# An antibody Fv against a DUF4160 protein from Cytophagales

The surface covered by this antibody, on a DUF4160 domain-containing protein from Cytophagales, had two parts. A loop running into a short strand offered an aspartate and exposed backbone, and beside it a helical face carried hydrophobic side chains and a pair of arginines. All structures and effects described here came from a prediction model, and real binding may differ.

Target sequence: MPTVLYVNGYRFFFWMNEHEPIHIHVEKGKCHARIVLVPDIVVSYNHGFKRNEMRTIMDIIICNYEKIIQSWHNAFNK

Starting Fv: VH: QVQLVQSGAEVKKPGASVKVSCKASGYGVGLIGPHWVRQAPGQGLEWMGYISRNGSEIKYNEKFKGKATMTSDTSASTAYMELSSLRSDDTAVYYCARLMLDSNDLAYWGQGTTVTVSS VL: DIVMTQSPSTLSASVGDRVTITCKASQSVGYSLAWYQQKPGKAPKLLISDATYLESGVPSRFSGSGSGTEFTLTISSLQPDDFATYFCQQYDYLPYTFGQGTKLEIK

Backbone model:
């Protein structure tokens, strides 16, 4: 799975075969999260990340939002 | 910081329409659309629905389908709710509210818009 | 729709008291429950999310517990500023639904 960002040990990447809304996966250690990015940013799944960690994850996503969206389009021709 | 500012109080006659606005500013303002919640006088809170920031997804509480119409102006960071065919039991305070980005809780609330429907 | 039933409807207590408000869901909502405080003429204020998480800036005398169908909001030592109406809300299933409220009156 291609990595889109790697920041402070958080790995942000796309899952392959999705016909779902644009989303990104985040992992660090045993923790995993999935964040839908379009039409709205919504945490759809969080396994193990604490609230302060989720705040950090969301800040990284917001700061890199356009890059992530462009990377999605490049990866999936959308 | 997130801020939601709603349009001012309205007094309407039965049968009229009203359009309430909710303008957002602050962190994450362009990334998530609002929910709408009403509170009739002396009553509890009722969730009316949700609209995405670009208006492409709308979820209505079935109770308010046909009564409420939600729209969005993404360029103005403003959402709207129009109430049609007003009746006296539509008298309430109408709130817009947004999720906190790191959870699915309604953390940010507008000040409320009082709509009064009277003969 | 999931019915949220709060008890009691009205609660009178003195400053310094420990008070408990309960909220029952008609079916399991897991941990997807929030508690709000509302003062007259004001919008609701989020106190507790995810059944037990104390929101930033909320005094530590507030706490939430429970999961599934039964939830509790506790104020360990009541203060004058705590005079308000309290609502629970589930957000596990649409439509989101609120309890009918508990009015807390300070003697």
């Amino acid at each position: 799975m291609p990595t889109v960002l790697y920041v402070n040990g958080y790995r942000f990447f796309f899952w392959m075969n999705e016909h779902e809304p644009i989303h990104i996966h985040v992992e660090k250690g045993k923790c995993h999260a999935r964040i839908v990015l379009v039409p709205d940013i919504v945490v759809s799944y969080n396994h193990g990340f604490k609230r302060n960690e989720m705040r950090t994850i969301m800040d990284i996503i917001i700061c890199n939002y356009e890059k992530i969206i462009q990377s999605w389009h490049n990866a999936f021709n959308k | 910081q997130v801020q939601l500012v709603q349009s001012g109080a309205e007094v309407k006659k039965p049968g009229a329409s009203v359009k309430v606005s909710c303008k957002a500013s602050g962190y994450g303002v362009g990334l998530i659309g609002p929910h709408w919640v009403r509170q009739a006088p002396g009553q509890g809170l009722e969730w009316m629905g949700y609209i995405s920031r670009n208006g492409s997804e709308i979820k209505y509480n079935e109770k308010f389908k046909g009564k409420a119409t939600m729209t969005s102006d993404t360029s103005a960071s403003t959402a709207y709710m129009e109430l049609s065919s007003l009746r006296s039991d539509d008298t309430a305070v109408y709130y817009c509210a947004r999720l906190m980005l790191d959870s699915n809780d309604l953390a940010y609330w507008g000040q409320g818009t009082t709509v009064t429907v009277s003969s | 729709d999931i019915v949220m039933t709060q008890s009691p409807s009205t609660l009178s207590a003195s400053v310094g008291d420990r008070v408990t408000i309960t909220c029952k869901a008609s079916q399991s909502v897991g941990y997807s429950l929030a508690w709000y405080q509302q003062k007259p003429g004001k919008a609701p204020k989020l106190l507790i999310s995810d059944a037990t998480y104390l929101e930033s800036g909320v005094p530590s005398r507030f706490s939430g517990s429970g999961s599934g169908t039964e939830f509790t909001l506790t104020i360990s030592s009541l203060q004058p500023d705590d005079f308000a109406t309290y609502f629970c809300q589930q957000y596990d299933y649409l439509p989101y639904t609120f309890g009918q409220g508990t009015k807390l009156e300070i003697k």

Residues are numbered sequentially along each chain, and the antibody's are marked heavy or light. Initially, CDR-H1 and CDR-H2 gathered around the target's P39–I41 loop, with CDR-H1 also reaching D59, I62 and Y65. CDR-H3 met target V43, R51, M54 and R55, while the light chain concentrated on R51. Each mutant was compared with the parent, meaning the best design up to that point.

## 1. G to K at heavy position 33

Heavy G33, in CDR-H1, hydrogen-bonded to target D40 through its backbone. Lysine here was predicted to be damaging, and the mutant could not be placed reliably on the target. With the main chain so close to D40, there was probably little room for a long side chain, even one of complementary charge.

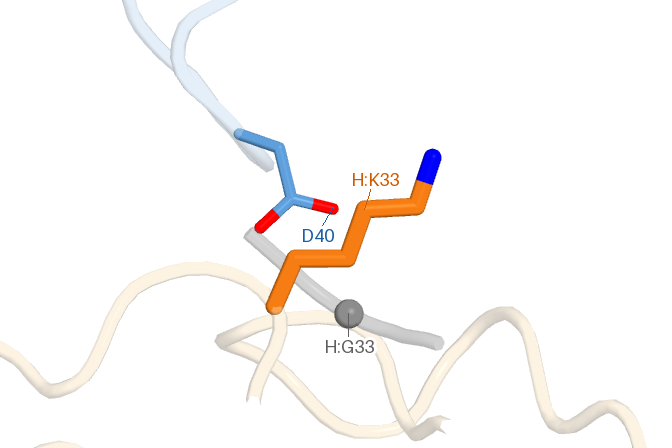
G to K at heavy position 33 beside target D40, with the old residue in gray, the new one in orange and the target in blue. Dashes in these pictures mark polar contacts in a single prediction; only those that persist from model to model count as bonds in the text.

## 2. E to W at heavy position 57

Heavy E57, in CDR-H2, only grazed target P39. The mutation to tryptophan came out as damaging in the prediction, leaving no trustworthy complex to inspect. So slight a contact explained little, though the bulky ring or the lost charge may have mattered.

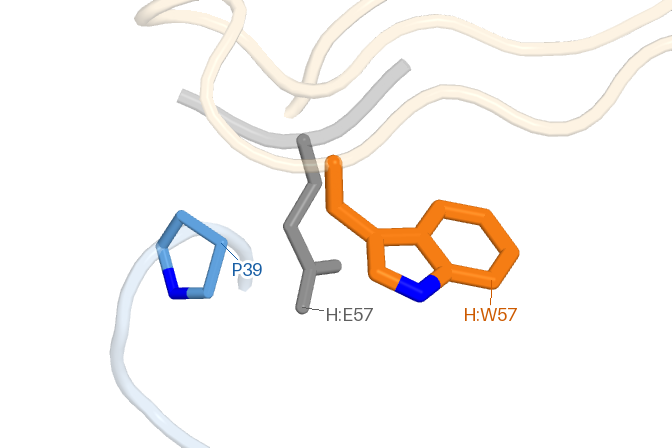
E to W at heavy position 57, with target P39.

## 3. I to V at heavy position 32

Heavy I32 rested against target D40, and valine shortened it by a methyl group. This was predicted to be tolerated, without displacing the parent. Valine kept the D40 contact, suggesting that a smaller branched side chain sufficed. Elsewhere, heavy D102 lost its salt bridge to target R55 at no evident cost.

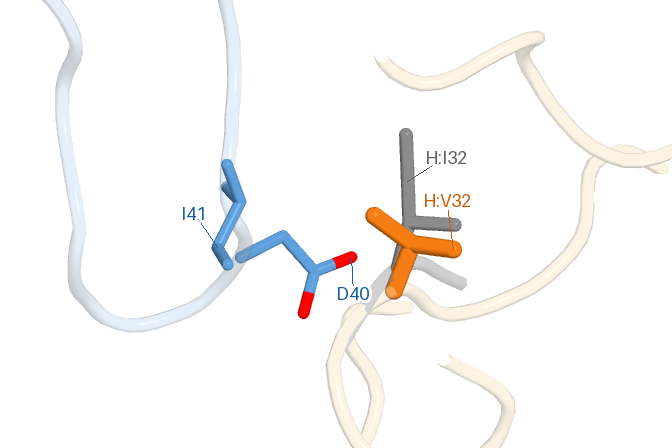
I to V at heavy position 32, with target D40 and I41.

## 4. L to I at heavy position 101

In CDR-H3, heavy L101 brushed target I41, V43, M58 and I62. Isoleucine was predicted to be neutral and was not kept. It settled more closely against M58 and I62, but heavy I32 lost its contact with target D40, so the gain and loss may have cancelled.

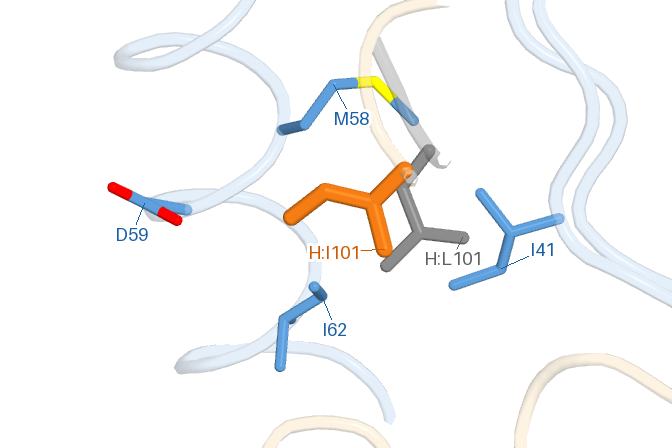
L to I at heavy position 101, with target I41, M58, D59 and I62.

## 5. S to P at heavy position 103

Heavy S103 made only glancing contact with target R51. Proline was predicted to be damaging, and no dependable binding geometry emerged. Because proline restricts the backbone and removes its amide hydrogen, it may have distorted the loop that presented heavy D102 and N104 to the target.

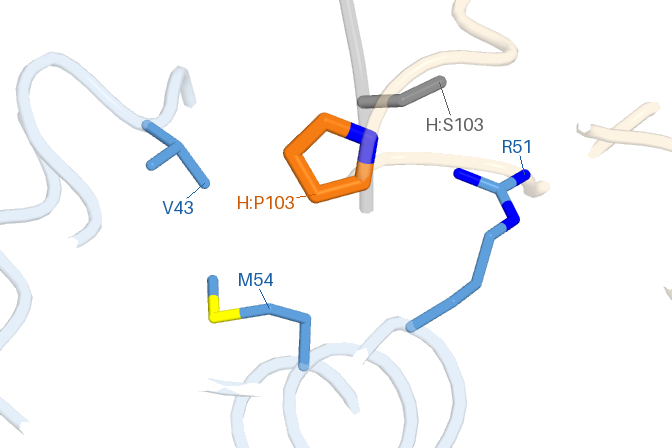
S to P at heavy position 103, with target V43, R51 and M54.

## 6. I to K at heavy position 32

This mutation put a positive charge where heavy I32 lay against target D40. Its predicted effect was damaging, with the antibody's placement left uncertain. Since valine had been accepted, the site probably needed a compact hydrophobic residue, perhaps to support CDR-H1, more than a charge partner for D40.

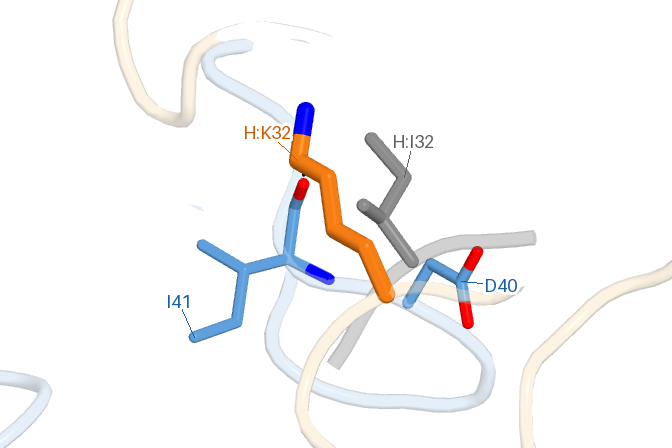
I to K at heavy position 32, with target D40 and I41.

## 7. Y to K at heavy position 50

Heavy Y50, in CDR-H2, had no consistent contact with the target. Lysine was predicted to be tolerated, and the parent stood. The new side chain made no steady contact either, but the interface shifted. Heavy Y27 traded its hydrogen bond to target D59 for packing and a hydrogen bond at the backbone of target C63, and heavy L101 met target M58. Meanwhile heavy L31 lost its backbone bond to target I41, and heavy R53 its packing against D40. These changes apparently balanced out.

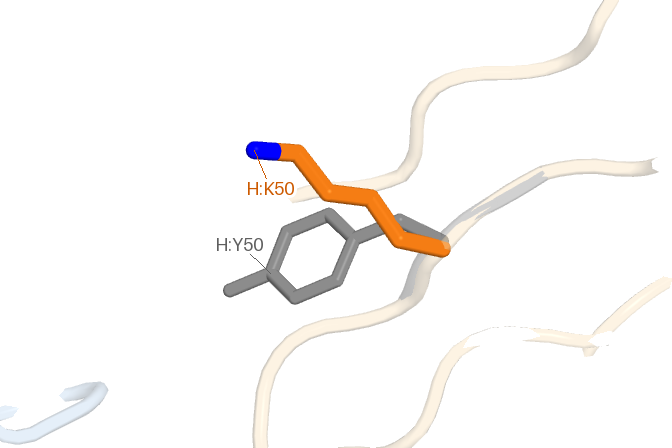
Y to K at heavy position 50, with the parent laid onto the mutant's pose and no target residue near enough to draw.

## 8. S to K at heavy position 52

The small side chain of heavy S52 sat against target P39. Replacing it with lysine was predicted to be damaging and gave no credible model of the complex. A likely reason was crowding, with the long side chain holding CDR-H2 away from the target loop.

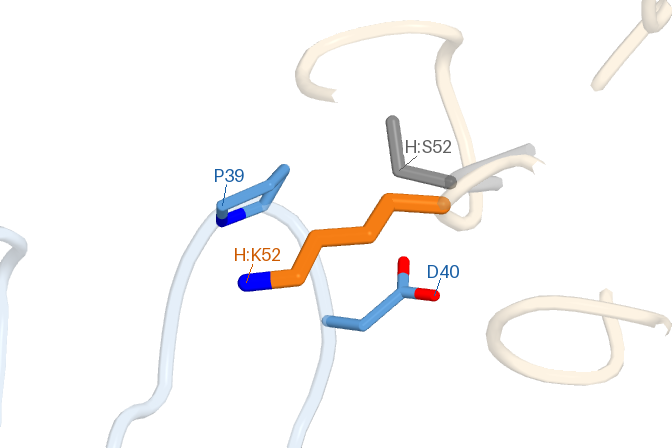
S to K at heavy position 52, laid onto the parent's pose, with target P39 and D40.

## 9. Y to V at heavy position 27

Heavy Y27 reached from CDR-H1 to the helical face, hydrogen-bonding to target D59 and leaning on I62. Valine was damaging in the prediction, and its contacts could not be read reliably. Lacking both the hydroxyl and the reach of the ring, it presumably could do neither job.

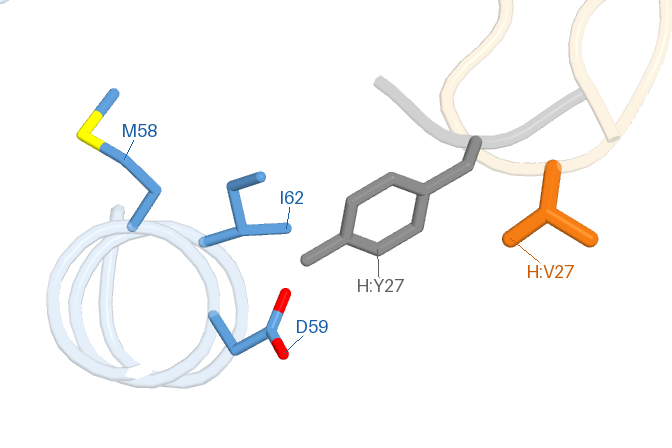
Y to V at heavy position 27, laid onto the parent's pose, with target M58, D59 and I62.

## 10. G to R at heavy position 33

Arginine replaced heavy G33, whose backbone bonded to target D40. Like lysine, it was predicted to be damaging, with no well-defined complex. Both results fitted a shortage of space or a backbone shape that needed glycine, although neither separated the effect of size from that of charge.

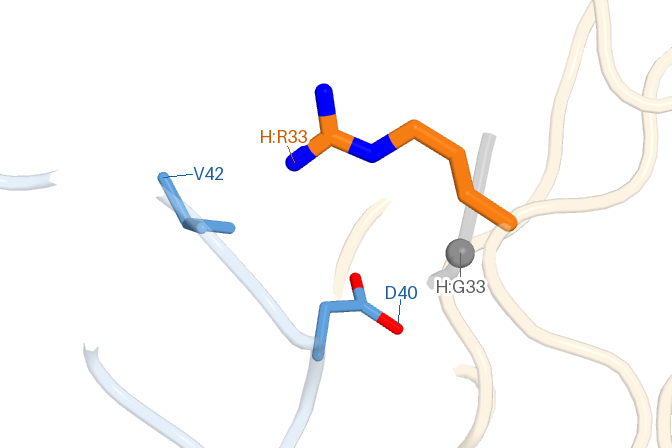
G to R at heavy position 33, with target D40 and V42.

## 11. N to L at heavy position 104

Heavy N104 tied CDR-H3 to the target's strand through a hydrogen bond to the V43 backbone. The prediction for leucine was a damaging one, without a reliable placement. Leucine is similar in size but cannot form that bond, so it may have left a polar backbone group unpaired.

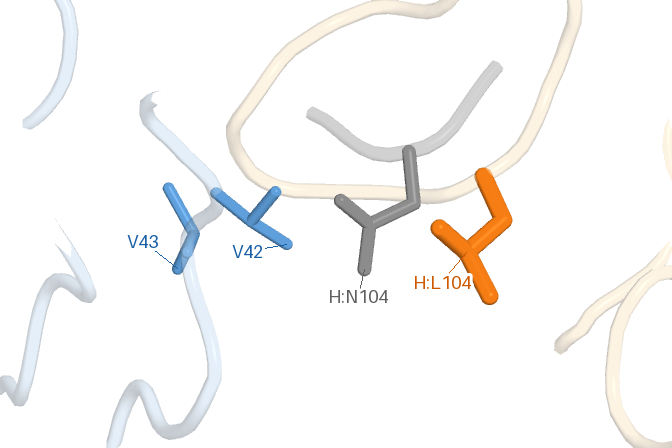
N to L at heavy position 104, laid onto the parent's pose, with target V42 and V43.

## 12. E to Y at heavy position 57

Tyrosine took the place of heavy E57, at the fringe of target P39. It was predicted to be damaging, and the binding mode became uncertain. Together with tryptophan, this suggested that a large aromatic ring was a poor substitute for the flexible acid.

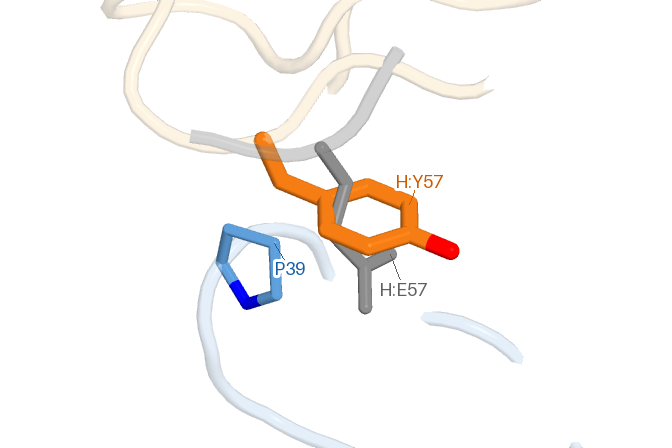
E to Y at heavy position 57, with target P39.

## 13. L to E at heavy position 31

Heavy L31 lay among target I41, I62 and Y65 and shared a backbone hydrogen bond with I41. Glutamate was predicted to be tolerated, though it was not carried forward. It gave up those contacts and merely skimmed target D40. Heavy Y27 also let go of target D59 and I62, and heavy R53 of Y65, while heavy V29 came to rest on Y65. That new packing may have compensated in part, but the contacts did not explain so mild an outcome.

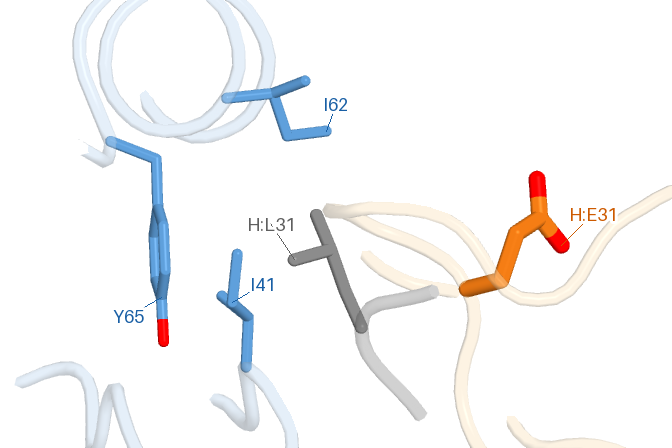
L to E at heavy position 31, with target I41, I62 and Y65.

## 14. D to E at heavy position 102

Heavy D102 formed salt bridges with target R51 and R55 and lay against M54 and R55. Glutamate, longer by a methylene, was predicted to be advantageous, and this mutant became the parent. Heavy E102 kept the R55 bridge and packed along R51, M54 and R55, but no longer paired with the charge of R51. The extra length probably fitted the helical face better, while the light chain could still serve R51.

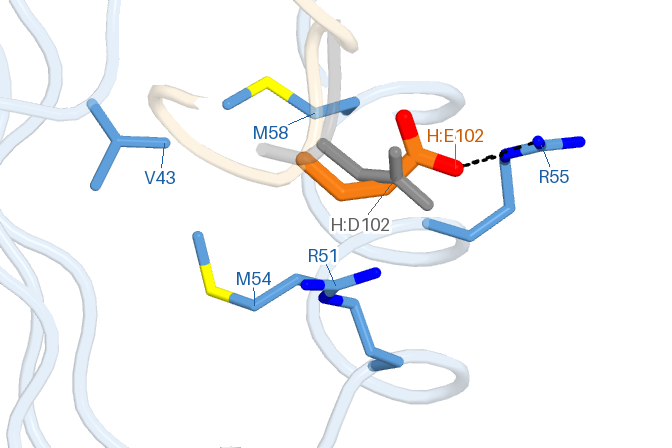
D to E at heavy position 102, with target V43, R51, M54, R55 and M58.

## 15. R to H at heavy position 53

In the new parent, heavy R53 rested on target D40 and bonded to it through the backbone. The prediction showed histidine to be advantageous, so it joined heavy E102 in the parent. It retained the backbone bond and added side-chain hydrogen bonds to D40 and to the main chain of target P39. A compact polar ring seemed to suit this close approach better than a long, flexible cation.

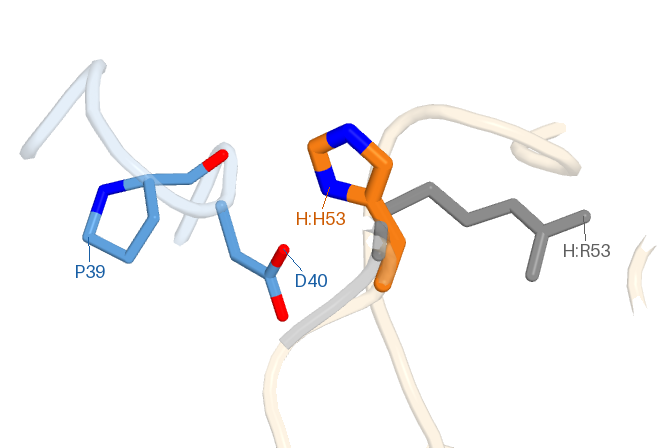
R to H at heavy position 53, with target P39 and D40.

## 16. E to Y at heavy position 57

Tyrosine was introduced in the updated parent, where heavy E57 now sat against target P39. The mutation was again predicted to be damaging and was dropped. This time the complex could be interpreted, and the tyrosine hardly reached P39. The ring apparently could not take up the glutamate's position, though loss of the charge remained another possible cause.

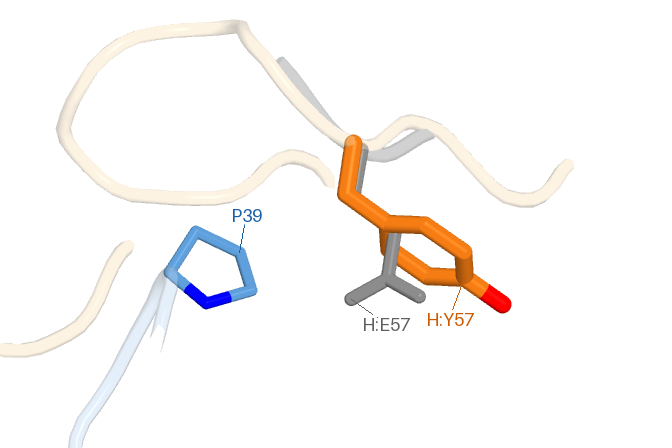
E to Y at heavy position 57, beside target P39.

## 17. S to A at heavy position 52

Alanine removed the hydroxyl from heavy S52, which still touched target P39. The change was predicted to be tolerated, and the parent kept its serine. Alanine preserved the P39 contact. Set beside the lysine result, this implied that small size mattered more than the hydroxyl.

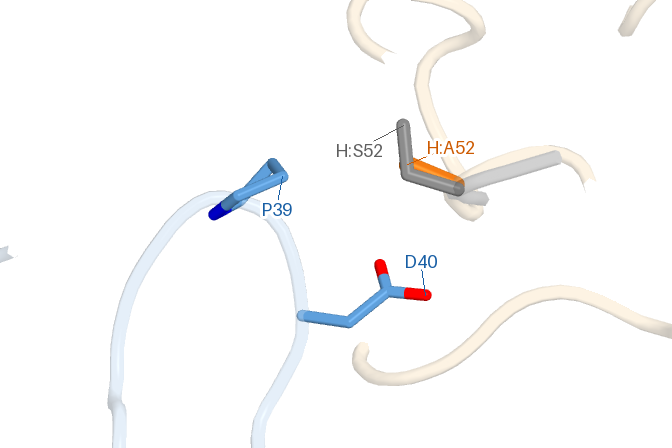
S to A at heavy position 52, with target P39 and D40.

## 18. L to F at heavy position 31

In this parent, heavy L31 held its backbone bond to target I41 and contacted I41 and I62, but no longer Y65. Phenylalanine was predicted to be advantageous and was retained. It preserved those interactions and extended to Y65, while heavy Y27 gained a hydrogen bond to the target D59 backbone and heavy L101 closed onto target M58. The larger ring probably filled the hydrophobic patch more completely and helped to seat its neighbours.

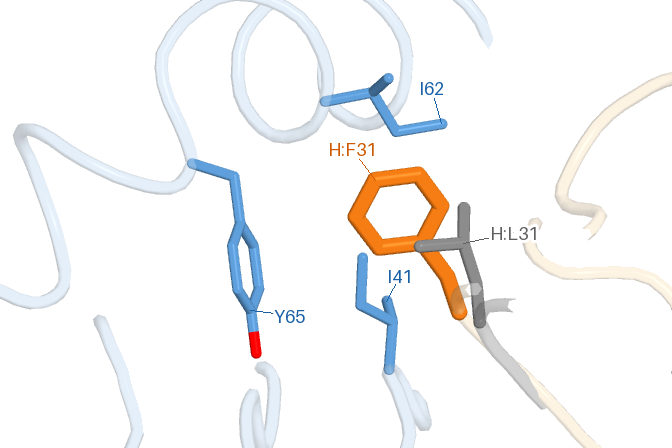
L to F at heavy position 31, with target I41, I62 and Y65.

## The best design and what the target favored

The best design was mutant 18, which combined three heavy-chain mutations: L to F at position 31, R to H at position 53 and D to E at position 102. It was predicted to be far better than the starting Fv, and its interface was modelled with confidence.

Final Fv: VH: QVQLVQSGAEVKKPGASVKVSCKASGYGVGFIGPHWVRQAPGQGLEWMGYISHNGSEIKYNEKFKGKATMTSDTSASTAYMELSSLRSDDTAVYYCARLMLESNDLAYWGQGTTVTVSS VL: DIVMTQSPSTLSASVGDRVTITCKASQSVGYSLAWYQQKPGKAPKLLISDATYLESGVPSRFSGSGSGTEFTLTISSLQPDDFATYFCQQYDYLPYTFGQGTKLEIK

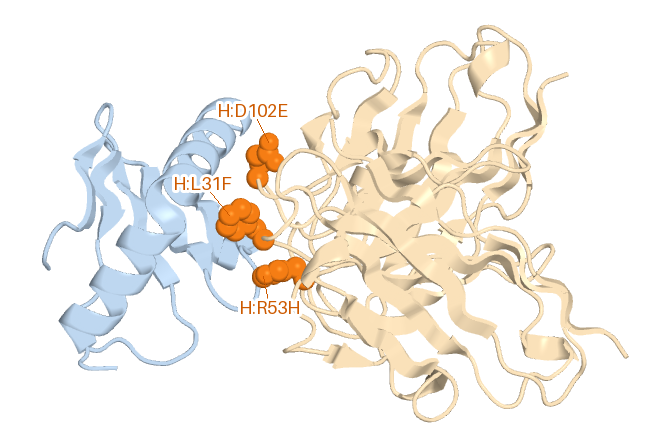
The whole final complex, with the target in pale blue, the antibody in pale orange and the side chains that differ from the start as orange spheres.

Around the target's P39 and D40, the predictions favored a close approach by compact residues: glycine at heavy 33, isoleucine or valine at heavy 32, serine or alanine at heavy 52, and a hydrogen-bonding histidine at heavy 53. Heavy Y50 also bonded to D40 in the final model, although it had been replaceable in the starting design.

On the target's hydrophobic patch of I41, M58, I62 and Y65, they favored phenylalanine at heavy 31 and accepted either leucine or isoleucine at heavy 101. Tyrosine at heavy 27 and asparagine at heavy 104 supplied flanking hydrogen bonds to the helical face and the strand. The target's arginines were met by acids, with glutamate preferred over aspartate at heavy 102 opposite R55. Target R51 was held by heavy M100 and D105 and light S49, Y53 and E55, none of which was varied.

The predictions argued against long basic side chains at heavy 32, 33 and 52, despite the nearby target D40. They also disfavored large aromatics at heavy 57, proline at heavy 103, and aliphatic replacements for the hydrogen-bonding side chains at heavy 27 and 104.